# Mutations in an antibody Fv directed at a Pseudomonas chemotaxis protein

The target was a chemotaxis protein from Pseudomonas: MKVSLSVAGLARSNESEKNSDIGESDLSATIRQLLKLIRELKAQLAEKMAELQALMAQQGLDAETRQMRAQALQTEVGSLSGALSSANAQLVKVIREEGLSAEQSASIASLM

The starting Fv, with VH and VL each numbered sequentially, was: VH: EVQLVQSGPEVKKPGASIKVSCRASGYDFTGYLITWVRQAPGQGLEWMGWIADFDGDTNSAQKFQGRVTMTTDTSTSTAYMEVRSLRSDDTAVYYCARTPFIFGMPLSIDYWGQGTLVTVSS VL: DIVMTQSPLSLPVTLGQPASISCRSSRGPRRIFGQFLMNWFQQRPGQSPRRLIHNVFMRDSGVPDRFSGSGSRTDFTLKISRVEAEDVGVYYCMQSDPAPATFGQGTKVEIK

All structures and binding outcomes described here were predicted by computation rather than measured.

## VH I102L

Ile102 in CDR-H3, which lay against target Lys42 and Leu84, was changed to leucine. The mutation was predicted to improve binding, and this variant became the parent sequence, the basis for further changes.

Leu102 kept both contacts and added target Asn88. Elsewhere, VH Thr30 lost its hydrogen bond to target Arg96, and VL Gln35 its packing against target Met49. Moving the side-chain branch one carbon farther from the backbone may have given a better fit with the same nonpolar volume.

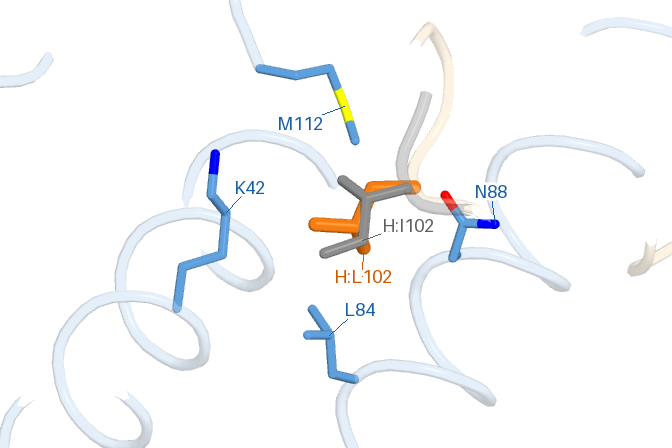
VH I102L is shown with the old side chain in gray, the new one in orange, and target Lys42, Leu84, Asn88 and Met112 in blue. In every panel, a dashed line is a polar contact in that particular model; the discussion ignores those that don't recur across predictions.

## VH F54S

Serine replaced Phe54, a CDR-H2 residue that rested on target Val92. The variant scored far below the parent sequence and was set aside.

The Fv could no longer be placed reliably on the target. A small, polar serine probably could not supply the hydrophobic cover that the ring had given Val92.

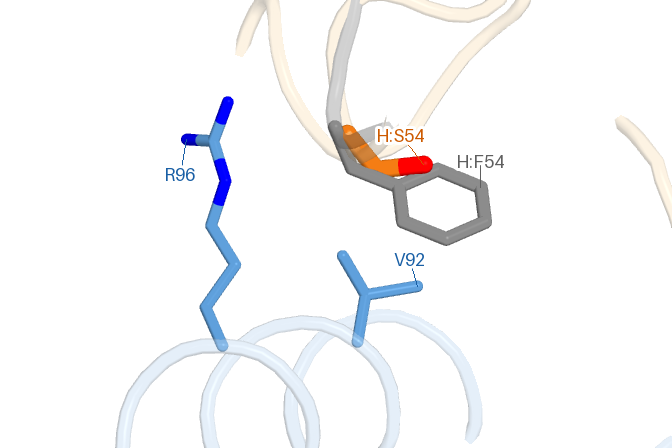
VH F54S is overlaid on the pose of the parent sequence, beside target Val92 and Arg96.

## VL F33Y

In CDR-L1, Phe33 touched target Lys42, Leu45, Ala46, Met49 and Leu84. Its conversion to tyrosine was predicted to be severely damaging, so phenylalanine stayed.

Tyr33 still met Leu45, Met49 and Leu84 but lost Lys42 and Ala46, and a hydrogen bond between VH Tyr32 and target Ser85 disappeared. This largely nonpolar patch may have offered the hydroxyl no partner, forcing the ring to shift.

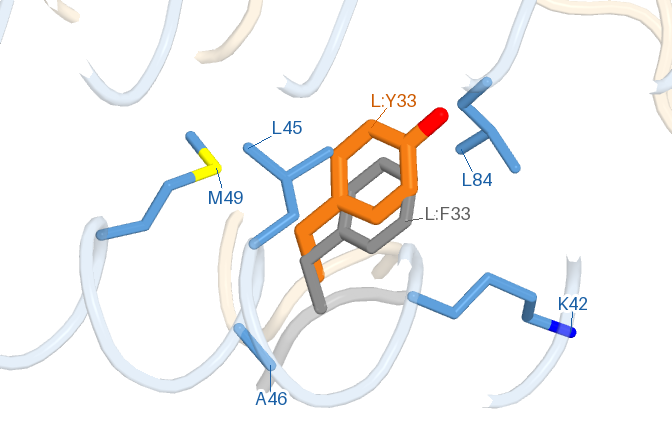
VL F33Y appears among target Lys42, Leu45, Ala46, Met49 and Leu84.

## VL F33W

The same Phe33, seated in the patch around target Leu45 and Met49, was mutated to tryptophan. This variant was predicted to bind much more weakly than the parent sequence and was dropped.

No dependable bound arrangement emerged. Together with the tyrosine result, this suggested a site that fitted a phenyl ring closely, with little allowance for extra bulk or polarity.

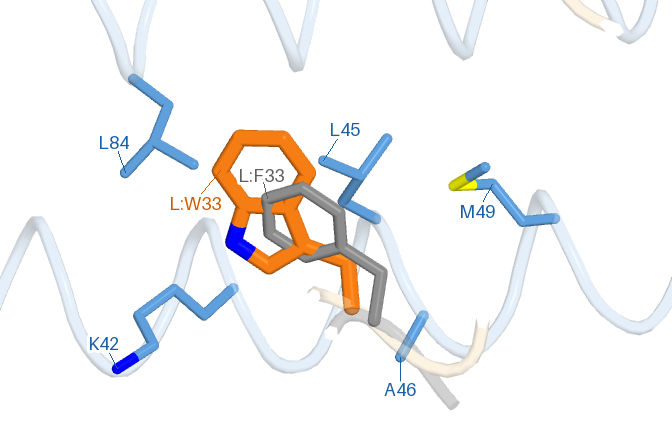
Target Lys42, Leu45, Ala46, Met49 and Leu84 are drawn around VL F33W.

## VH F101D

Phe101 in CDR-H3 contacted target Val92 and formed a backbone hydrogen bond to target Asn88. Aspartate at this position was predicted to impair binding greatly and was not adopted.

The modelled complex was too uncertain for contacts to be assigned. Although aspartate has the same backbone groups, it removed the ring and would have brought a charge near valine, where shedding water was likely to be costly.

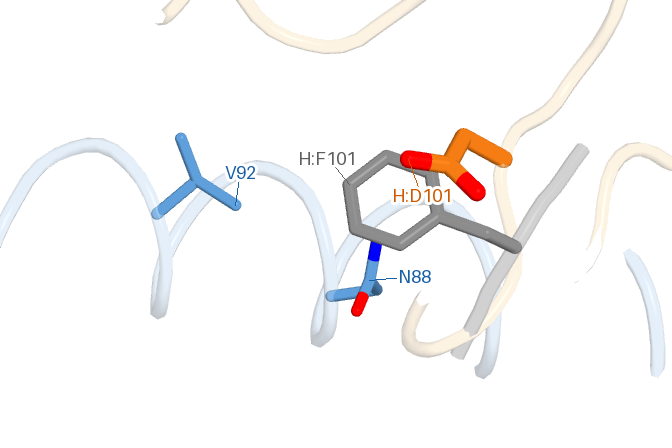
VH F101D is shown with target Asn88 and Val92.

## VH F103W

Tryptophan was substituted for Phe103 in CDR-H3. The phenylalanine had touched target Ile95, Ser105, Ile108, Ala109 and Met112, while its backbone hydrogen-bonded to target Asn88. The variant scored far below the parent sequence, which was retained.

Trp103 reached target Leu91 and Val92 but gave up Ile108 and the bond to Asn88. The bond from VH Tyr32 to target Ser85 was also lost. The larger ring may have displaced the loop, at a price that new hydrophobic contacts could not repay.

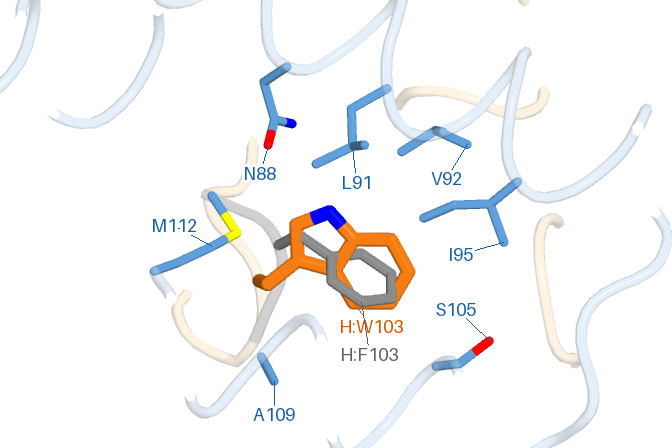
VH F103W is drawn with target Asn88, Leu91, Val92, Ile95, Ser105, Ala109 and Met112.

## VH F103I

Phe103, with its backbone bond to target Asn88 and its contacts from Ile95 to Met112, was next changed to isoleucine. This mutation was predicted to be advantageous and joined VH I102L in the parent sequence.

Ile103 preserved the hydrogen bond and the contacts with target Ala109 and Met112, while exchanging Ile95, Ser105 and Ile108 for Leu91 and Val92. VH Phe54 also gained contact with target Arg96. Since tryptophan had reached Leu91 and Val92 too, the benefit plausibly lay in doing so with a compact side chain that left the backbone bond intact.

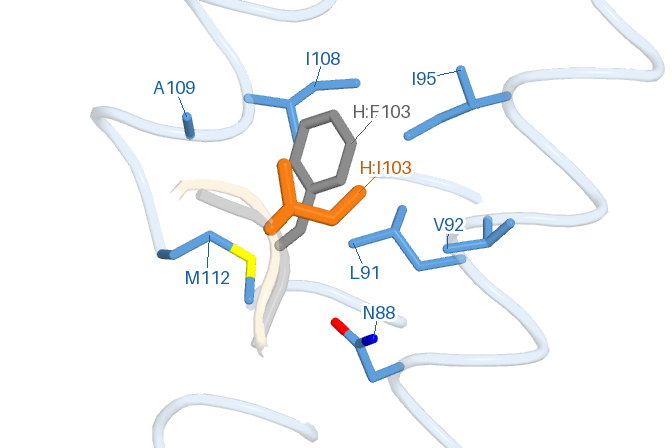
VH F103I appears beside target Asn88, Leu91, Val92, Ile95, Ile108, Ala109 and Met112.

## VL F36Y

Phe36 in CDR-L1 had no persistent contact with the target. Its mutation to tyrosine was predicted to be tolerated, with essentially no change in binding, and the parent sequence kept phenylalanine.

Tyr36 formed no lasting contact either. The same added hydroxyl had been costly at VL position 33, and probably mattered little here because it lay outside the contact surface.

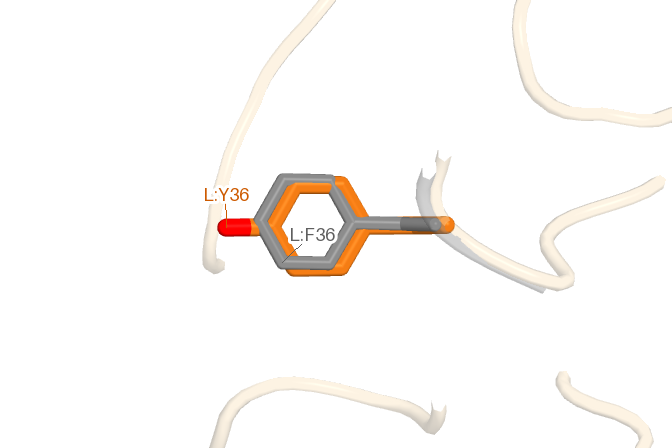
VL F36Y is shown alone, with no target residue near enough to draw.

## VH F54Y

Tyrosine replaced Phe54, which now lay against both Val92 and Arg96 of the target. The variant was predicted to bind more tightly and became the parent sequence, carrying VH I102L and F103I with it.

Tyr54 held both contacts and added a backbone hydrogen bond with Arg96, while VL Asn55 came into contact with target Met49. Unlike serine, tyrosine preserved the ring over Val92, and the extra polar interaction may have accounted for the gain.

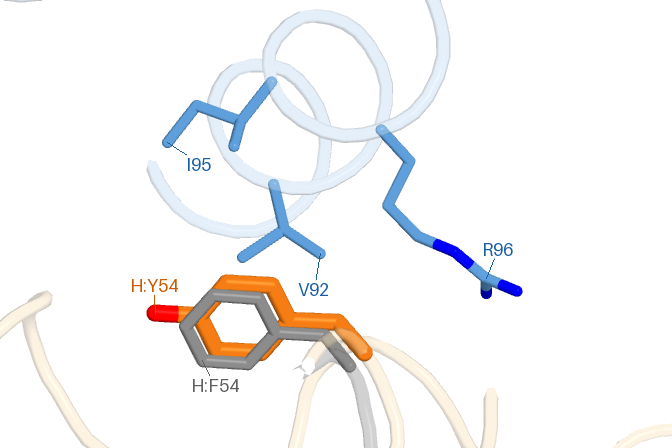
VH F54Y is displayed with target Val92, Ile95 and Arg96.

## VH F101M

Phe101, still touching target Val92 and bonded through its backbone to target Asn88, was mutated to methionine. The change was predicted to be highly damaging and was discarded.

The position of the Fv on the target became uncertain. Because methionine is uncharged and hydrophobic, charge alone could not explain the losses at this position. A flexible chain was apparently a poor substitute for a broad, rigid ring.

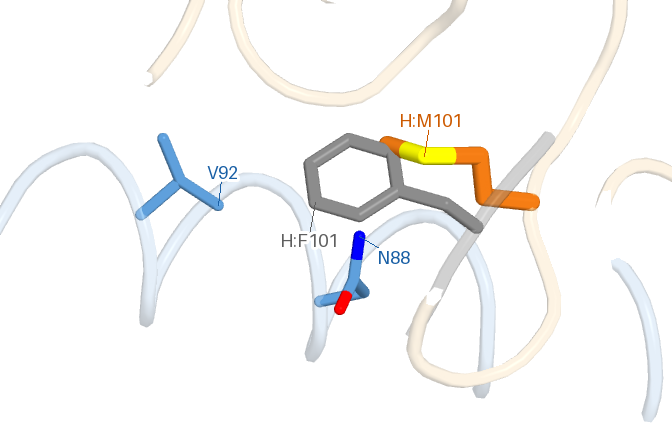
Target Asn88 and Val92 are shown next to VH F101M.

## VH I103N

In the parent sequence, Ile103 now contacted target Leu91, Val92, Ile108, Ala109 and Met112 and retained its backbone bond to Asn88. With asparagine in its place, the variant was predicted to bind far more weakly, so isoleucine remained.

No trustworthy binding geometry was obtained. Asparagine is not much smaller than isoleucine, which pointed to polarity as the likely cause: its amide would have found few partners among these nonpolar side chains.

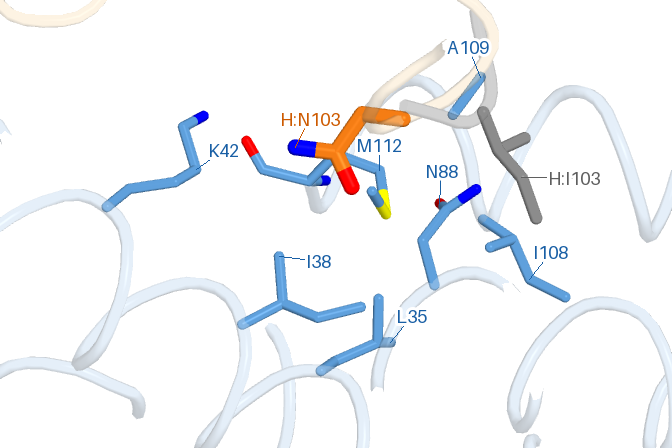
VH I103N is superimposed on the pose of the parent sequence, with target Leu35, Ile38, Lys42, Asn88, Ile108, Ala109 and Met112.

## VH G31Y

Gly31 in CDR-H1, which only grazed target Ala89, was replaced by tyrosine. The variant scored about level with the parent sequence and was not carried forward.

Tyr31 settled against target Ala89 and Val92. Meanwhile, VH Ile103 gained target Ile95 and VH Leu102 lost target Met112. These changes may have offset one another, but the contacts did not clearly explain why the added packing brought no benefit.

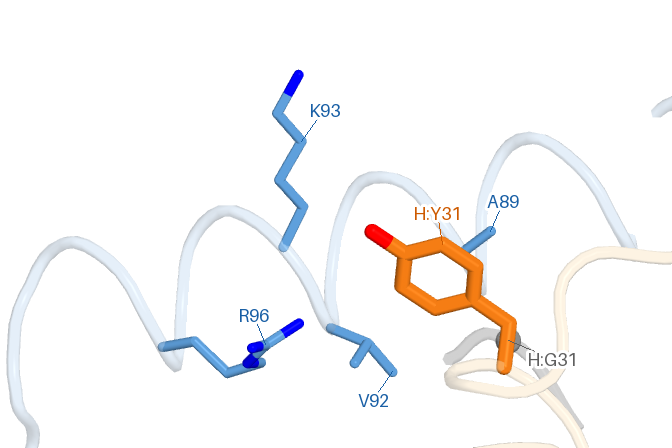
VH G31Y is drawn alongside target Ala89, Val92, Lys93 and Arg96.

## VH F101V

Valine took the place of Phe101, the partner of target Asn88 and Val92. This mutation was predicted to impair binding severely, and the parent sequence stood.

The prediction gave no well-defined complex. Valine was probably too short to reproduce the packing of the ring. With aspartate and methionine faring similarly, the position appeared to need the size and shape of phenylalanine as well as its hydrophobicity.

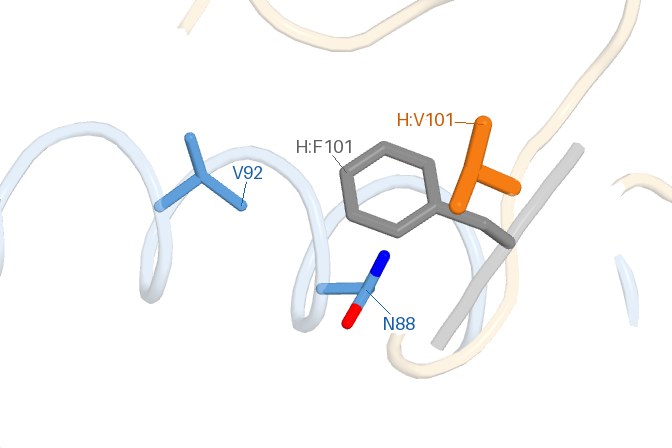
VH F101V appears with target Asn88 and Val92.

## VH L102T

Leu102, in contact with target Lys42, Leu84, Asn88 and Met112, was changed to threonine. The variant scored far below the parent sequence, and leucine was kept.

Its binding mode could not be established with confidence. Threonine is shorter and more polar than leucine and, like the original isoleucine, branches next to the backbone. It may therefore have combined a less suitable shape with reduced hydrophobic reach.

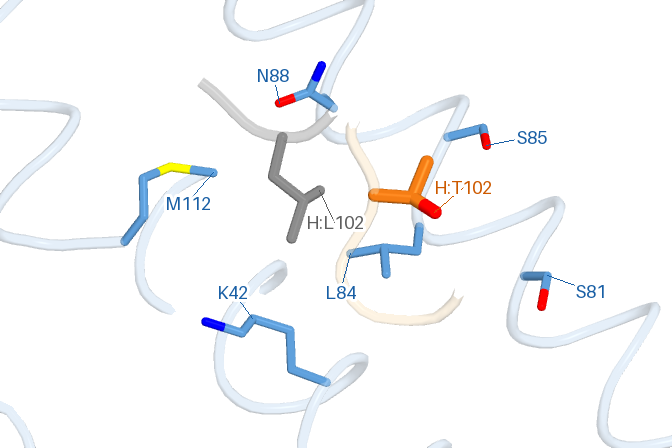
VH L102T is laid onto the pose of the parent sequence, with target Lys42, Ser81, Leu84, Ser85, Asn88 and Met112.

## VH F54Y, I102L and F103I together

The best design carried these three VH mutations and an unchanged VL. It scored far above the starting Fv, and its interface was predicted with confidence.

Its sequence was: VH: EVQLVQSGPEVKKPGASIKVSCRASGYDFTGYLITWVRQAPGQGLEWMGWIADYDGDTNSAQKFQGRVTMTTDTSTSTAYMEVRSLRSDDTAVYYCARTPFLIGMPLSIDYWGQGTLVTVSS VL: DIVMTQSPLSLPVTLGQPASISCRSSRGPRRIFGQFLMNWFQQRPGQSPRRLIHNVFMRDSGVPDRFSGSGSRTDFTLKISRVEAEDVGVYYCMQSDPAPATFGQGTKVEIK

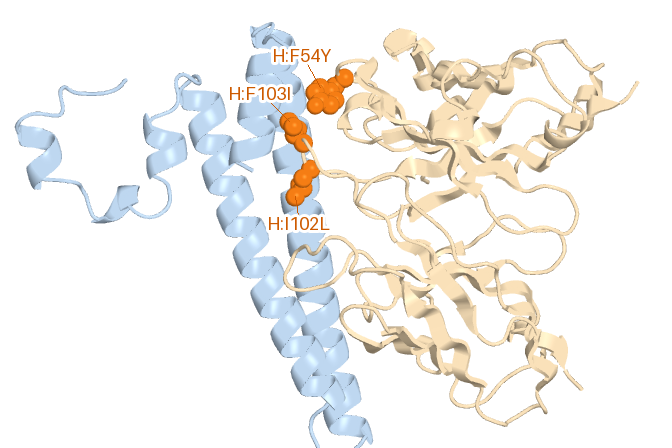
The whole final complex is shown with the target in pale blue, the Fv in pale orange, and the side chains of VH F54Y, I102L and F103I as orange spheres.

## What the target asked of a binder

The predictions favored closely fitted hydrophobic side chains on this mostly helical surface, with backbone hydrogen bonds from VH positions 101 and 103 to target Asn88. In CDR-H3, they preferred phenylalanine at 101 against target Val92, leucine at 102 against target Lys42 and Leu84, and a compact isoleucine at 103 among target Leu91, Val92, Ala109 and Met112. At VH position 54, they favored an aromatic ring beside target Val92 and Arg96, with tyrosine the best of those tried.

In VL, the preference was for phenylalanine at 33, on the patch around target Leu45 and Met49. VL Gln35, Asn55, Phe57 and Met58 completed the interface across target Met49, Leu52, Gln53 and Val77, although no alternatives were tested there.

The predictions argued against small polar or charged residues at the central VH contacts, against removing the ring at VH 54 or 101, and against enlarging it at VH 103 or VL 33. Tyrosine at the peripheral positions VH 31 and VL 36 was tolerated but offered no predicted gain in binding.